The binder, a nanobody, covers a largely hydrophobic surface on a putative quinol monooxygenase from Exiguobacterium. Leucine-rich helices, a loop and a valine-rich strand make up most of this surface, with polar residues scattered among them.

Target sequence: MDQFGVLTHYKCTVNDHEALFQVLDELKQLVLEQSECMLYTINVSDKQLDAIFTYEIWSSEAAYQNSLSHELQKFVPLAPSLPVVVVEETNTFRVHM

Starting binder sequence: ELQLVESGGGLVQAGGSLTVSCAASGRTLSDFVVGWSRQAPGKERELVAGIQRNGLLYYADSVKGRFTISRDNAKNTLYLQMNSLKPEDTAMYYCAANLNPLGFLSLSSGNTYWGQGTQVTVSG

Residues are numbered sequentially along each chain, without an antibody numbering scheme, and all substitutions are in the binder. Structures and binding outcomes alike are predictions, untested by experiment.

## Trial 1: L99H/N100V

L99H/N100V, in CDR3, scores below the starting design, which remains the running best. A leucine becomes more polar while the neighbouring asparagine becomes hydrophobic. Neither design has a reliable position on the target, so contacts cannot explain the difference.

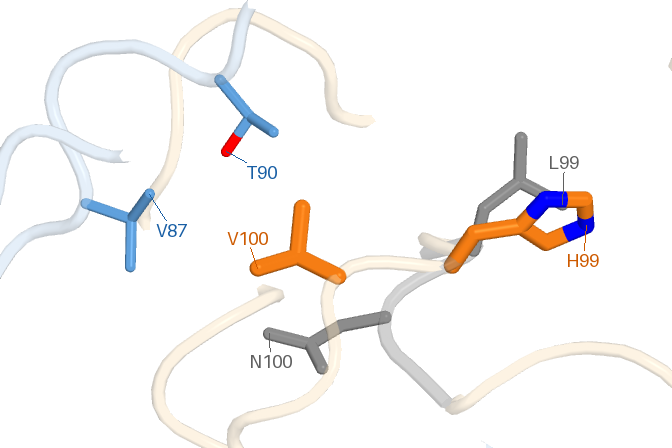
L99H/N100V near target V87 and T90, with the old binder laid onto the new pose, old side chains gray, new ones orange and target residues blue. Only one of the repeated predictions is pictured each time, with dashes for its possible hydrogen bonds; only those that persist from model to model count as bonds in the text.

## Trial 2: L102W/F104W

L102W/F104W is predicted to weaken binding. Both CDR3 side chains grow into tryptophan, and the binder's placement stays uncertain. Extra aromatic bulk at this pair of positions is apparently no help, even against a hydrophobic site.

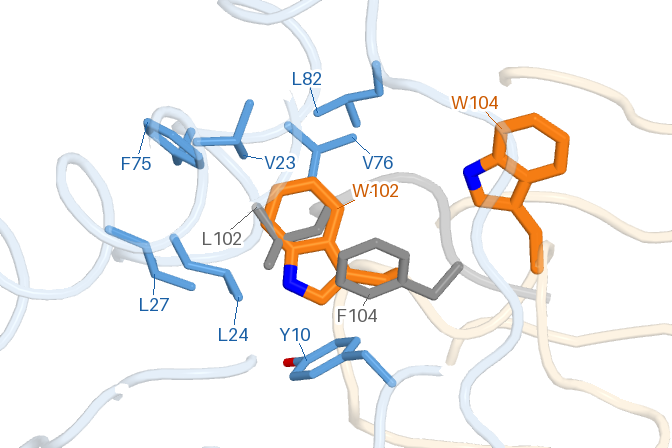
L102W/F104W among target Y10, V23, L27, F75 and L82.

## Trial 3: Q52E/L56K/F104L

With Q52E/L56K/F104L, computed binding goes down. CDR2 receives two charges, and CDR3 trades an aromatic ring for a smaller aliphatic group. No dependable pose emerges, and the three effects cannot be separated.

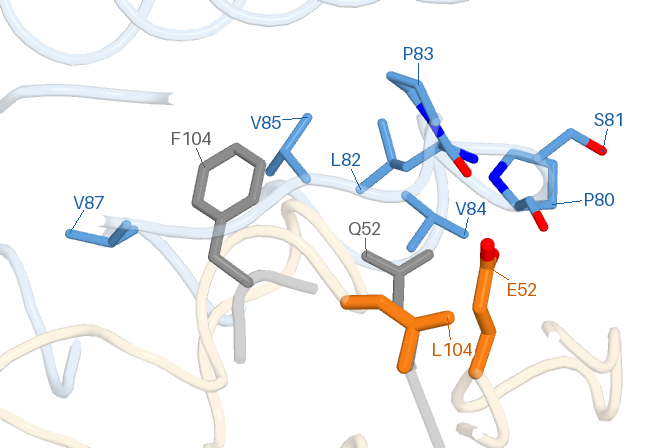
Q52E and F104L beside target P80 to V85 and V87.

## Trial 4: Q52L/L56K

Q52L/L56K gives a poorer predicted binder than the starting design. CDR2 loses a hydrogen-bonding amide at 52 and replaces a hydrophobic side chain with a charged one at 56. The pose is too uncertain to show which matters.

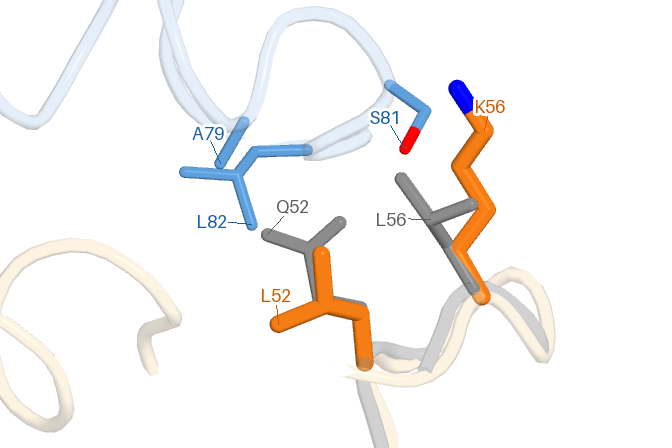
Q52L/L56K near target A79, S81 and L82, with the old binder laid onto the new pose.

## Trial 5: N54D/P101A

For N54D/P101A, predicted affinity is lower. The first substitution adds a negative charge to CDR2, and the second frees the CDR3 backbone from a proline ring. There are again no trustworthy contacts to interpret.

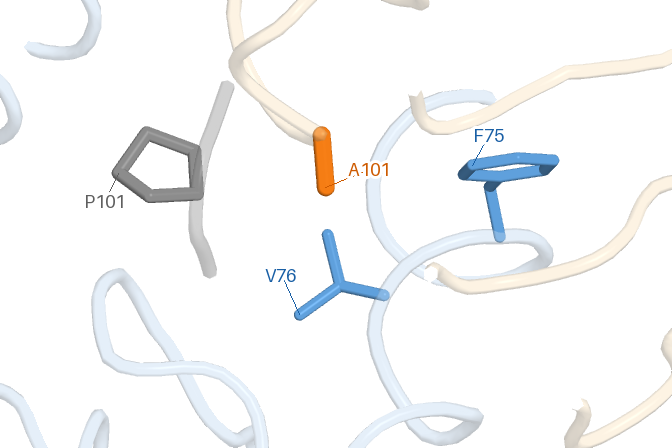
P101A near target F75 and V76, with the old binder superimposed on the new pose.

## Trial 6: L107R

L107R scores below the running best, still the starting design. A long, positively charged side chain replaces a CDR3 leucine, but neither version settles on the target, leaving the cause open.

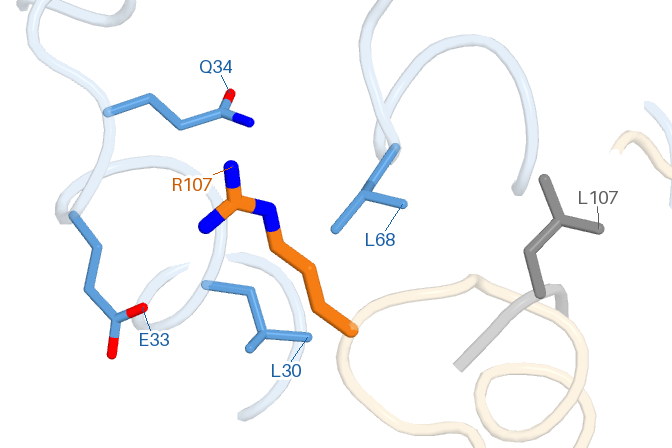
L107R near target L30, E33, Q34 and L68, with the old binder laid onto the new pose.

## Trial 7: F104L/G110A

F104L/G110A is predicted to strengthen binding and becomes the running best. The binder now has a defined pose, in which CDR3 meets the valine-rich stretch: L104 brushes target V85 and V87, and A110 rests against target T90. Leucine may fit more easily than phenylalanine, and alanine adds a methyl group for packing, but neither is tested alone.

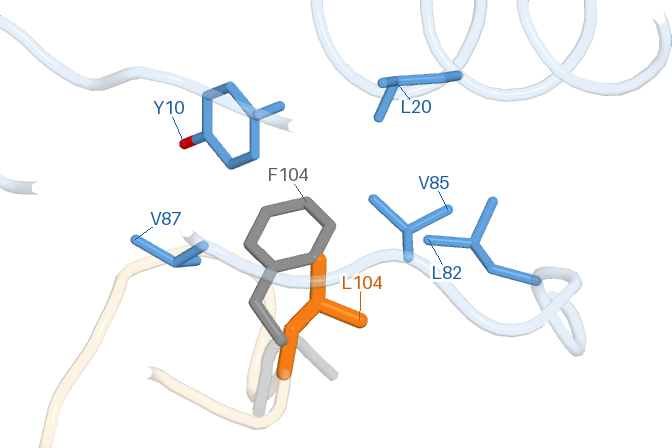
F104L among target Y10, L20, L82, V85 and V87.

## Trial 8: D31N/N54S/L99H

D31N/N54S/L99H, one substitution in each CDR, scores far below the running best. The original contacts are light: binder D31 with target Q73, N54 with target L82, and L99 with target L68 and Q73. The variant has no reliable pose, a larger loss than such marginal contacts readily explain.

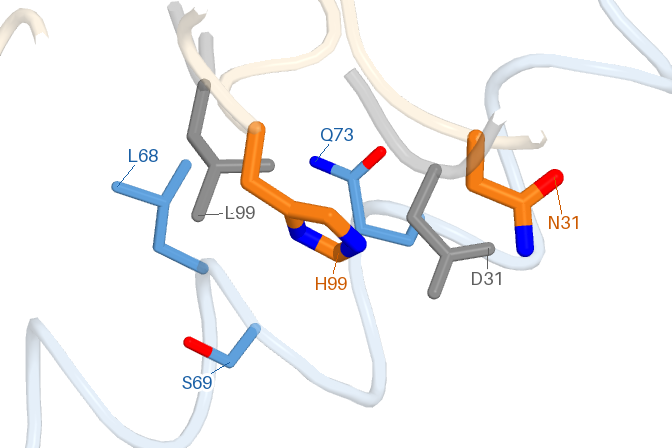
D31N and L99H near target L68, S69 and Q73, with the variant laid onto the earlier pose.

## Trial 9: L56F/L104Y/S108D

With L56F/L104Y/S108D, computed binding goes down. Both aromatics find partners: F56 lies against target L82, whereas L56 lies against V84, and Y104 presses on target V85. However, D108 gives up serine's light contacts with target V87 to T90, and binder A110 loses its packing on T90. Repulsion between the aspartate and target E88 and E89 is one plausible cause.

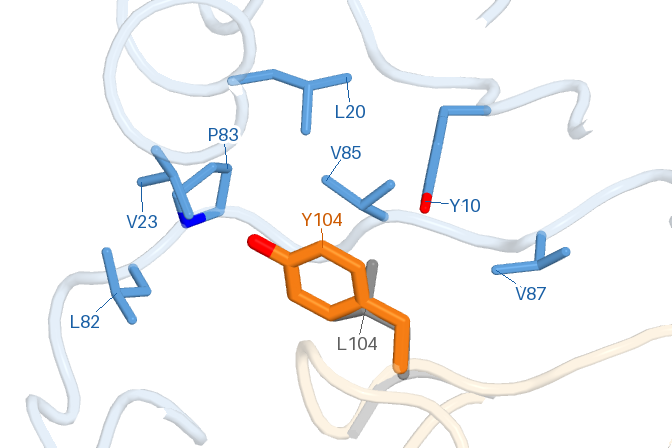
L104Y among target Y10, V23, L82, V85 and V87.

## Trial 10: L107R

L107R, now on the F104L/G110A background, is predicted to weaken binding sharply. L107 only grazes target V87 and E88, and with arginine the pose becomes uncertain. A nearby glutamate is evidently not enough to favor a positive charge in this design.

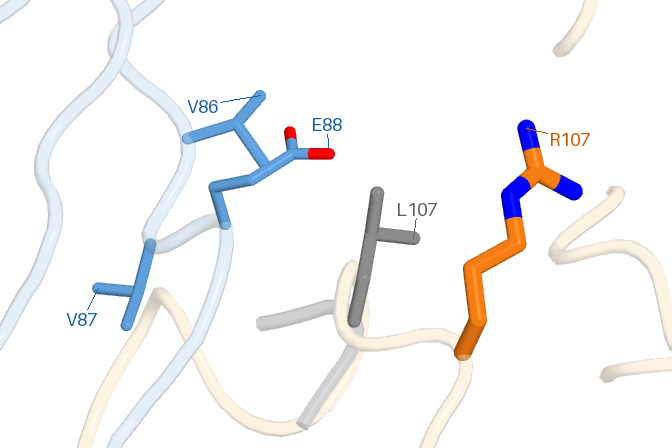
L107R beside target V86, V87 and E88, with the variant laid onto the earlier pose.

## Trial 11: Q52E/N100S

Q52E/N100S yields a much poorer predicted binder. Beforehand, Q52 sits loosely against target V85, and N100 against target L68 and V87. Afterwards, no dependable placement remains. A carboxylate beside a hydrophobic loop may be costly, although the shorter side chain at 100 could also contribute.

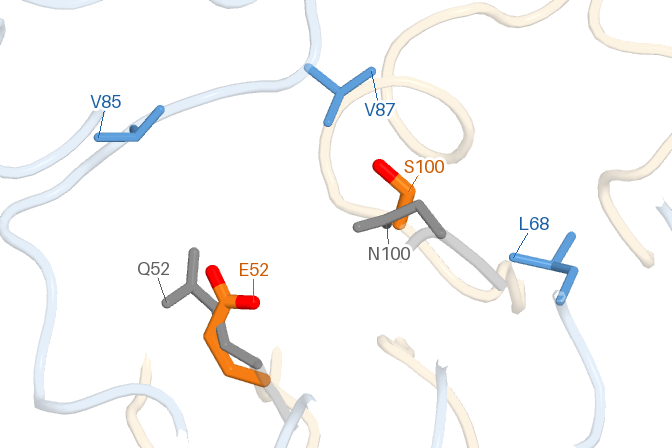
Q52E/N100S near target L68, V85 and V87, with the variant superimposed on the earlier pose.

## Trial 12: V33A/V34T/A110G

V33A/V34T/A110G scores above the running best and is carried forward. CDR1 positions 33 and 34 have no stable target contact before or after, and glycine at 110 gives up the packing on target T90. The gains lie elsewhere: binder Y58, P101 and L104 now pack against target V86, L68 and L82, respectively. The effect is presumably indirect, perhaps through how the loops are seated.

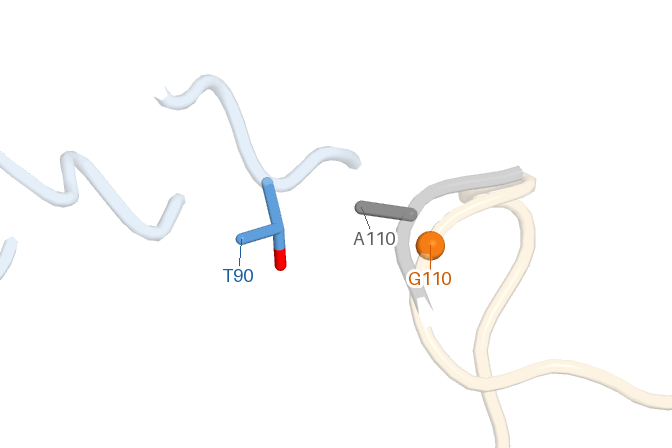
A110G beside target T90.

## Trial 13: P101R

With P101R, predicted affinity is higher, and this variant becomes the running best. The CDR3 proline contacts target L27, L68 and L72. Arginine keeps L27 and L68, packs against and hydrogen-bonds to target S67, and forms a salt bridge with target E56. Its aliphatic stem appears to suit the leucines while its charged tip reaches polar partners. This seems to outweigh the lost packing of binder L99 on target Q73 and binder L102 on target F75.

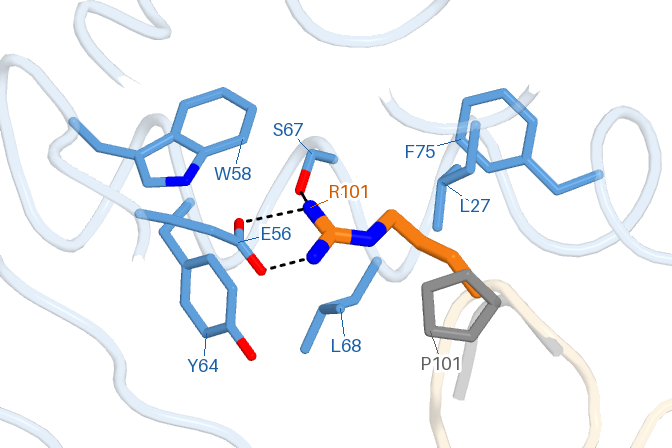
P101R among target L27, E56, S67 and L68.

## Trial 14: L102V/L107W

L102V/L107W sends computed binding far down. In the running best, L102 packs against target Y10 and L27, while L107 lies on target V86 and E88 and makes a backbone hydrogen bond with V87. The variant cannot be placed reliably. Valine may be too short, or tryptophan's rigid bulk may disturb the backbone pairing.

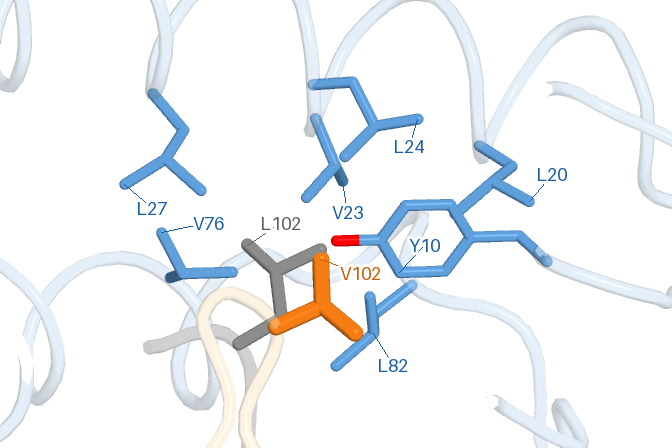
L102V among target Y10, L20, V23, L24 and L27.

## Trial 15: Q52L/L56I

Q52L/L56I scores far below the running best. Q52 hydrogen-bonds to the backbone of target P83 and V85, and L56 covers target P83 and V84. In the variant the pose shifts, and both new side chains lie against target S69. Binder R53 and N54 lose hydrogen bonds to target Q73 and L82, and binder Y58 leaves target V84. Leucine cannot make glutamine's hydrogen bonds, which may release CDR2, though isoleucine's branching could also matter.

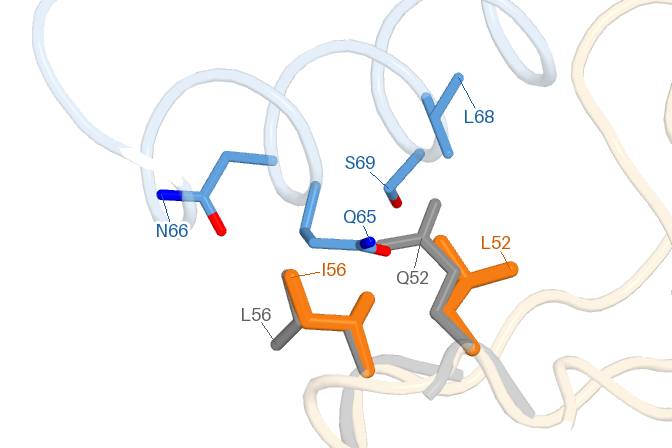
Q52L/L56I near target Q65, N66, L68 and S69, with the old binder laid onto the new pose.

## Trial 16: L107R/G110A

L107R/G110A is predicted to strengthen binding and is carried forward. R107 keeps leucine's packing on target V86 and E88 and its backbone bond with V87, adding a salt bridge to E88. A110 regains target T90. The poorly scoring variant of trial 10 also carries R107 and A110, differing only at 33, 34 and 101. Arginine here may therefore be useful only once CDR3 is well seated.

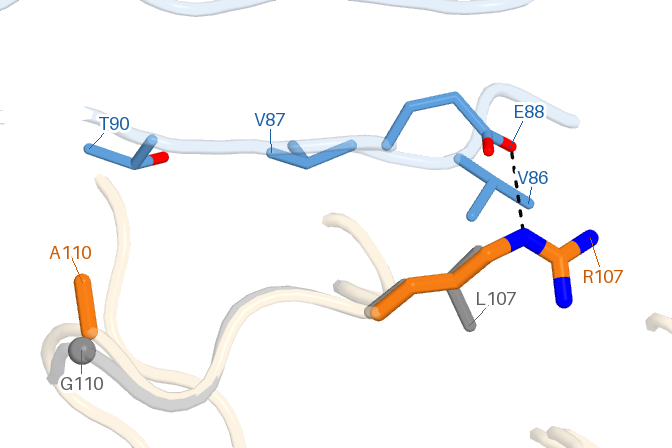
L107R/G110A along target V86, V87, E88 and T90.

## Trial 17: Q52N

For Q52N, predicted affinity is much lower, and the running best stands. Glutamine packs against target V84 and bonds to the backbone of P83 and V85, whereas asparagine holds no stable contact. Binder N54 also loses its bond to target L82, and new packing of binder L102 on target V23 does not compensate. One methylene shorter, the amide probably cannot reach.

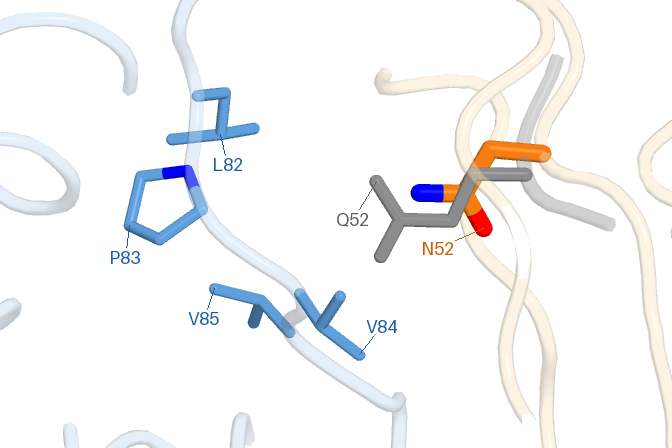
Q52N beside target L82, P83, V84 and V85.

## Final design

The best design, from trial 16, carries V33A/V34T/P101R/F104L/L107R/G110A. It scores far above the starting design and has a confidently predicted interface.

Final binder sequence: ELQLVESGGGLVQAGGSLTVSCAASGRTLSDFATGWSRQAPGKERELVAGIQRNGLLYYADSVKGRFTISRDNAKNTLYLQMNSLKPEDTAMYYCAANLNRLGLLSRSSANTYWGQGTQVTVSG

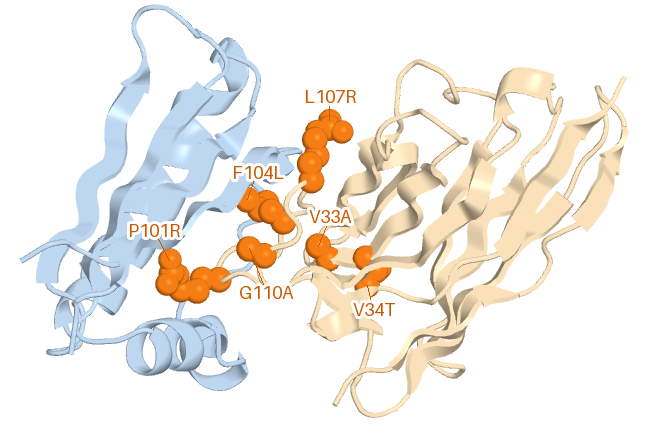
The final complex, with the target pale blue, the binder pale orange and side chains that differ from the start as orange spheres.

The predictions favor a binder that holds three parts of this target. Against the loop at target L82 to V85, CDR2 uses the full reach of Q52 and the amide of N54 for hydrogen bonds to the backbone, while L56 and Y58 supply packing. Toward the helices, CDR3 is best served by arginine at 101, paired with target E56, and by leucines at 99, 102 and 104 against target L68, L27 and Y10. Along the strand, binder residues 105 and 107 pair their backbones with target V87, R107 bridges to target E88, and the small S108 and A110 fit against target T90.

The predictions disfavor shortening Q52, and introducing R107 before the rest of the interface is established. On the less direct evidence of combined substitutions, they also argue against acidic or hydrophobic residues at 52, lysine at 56, histidine at 99, resizing L102, aromatic bulk at 104 or 107, and an acid at 108 beside the target's glutamates.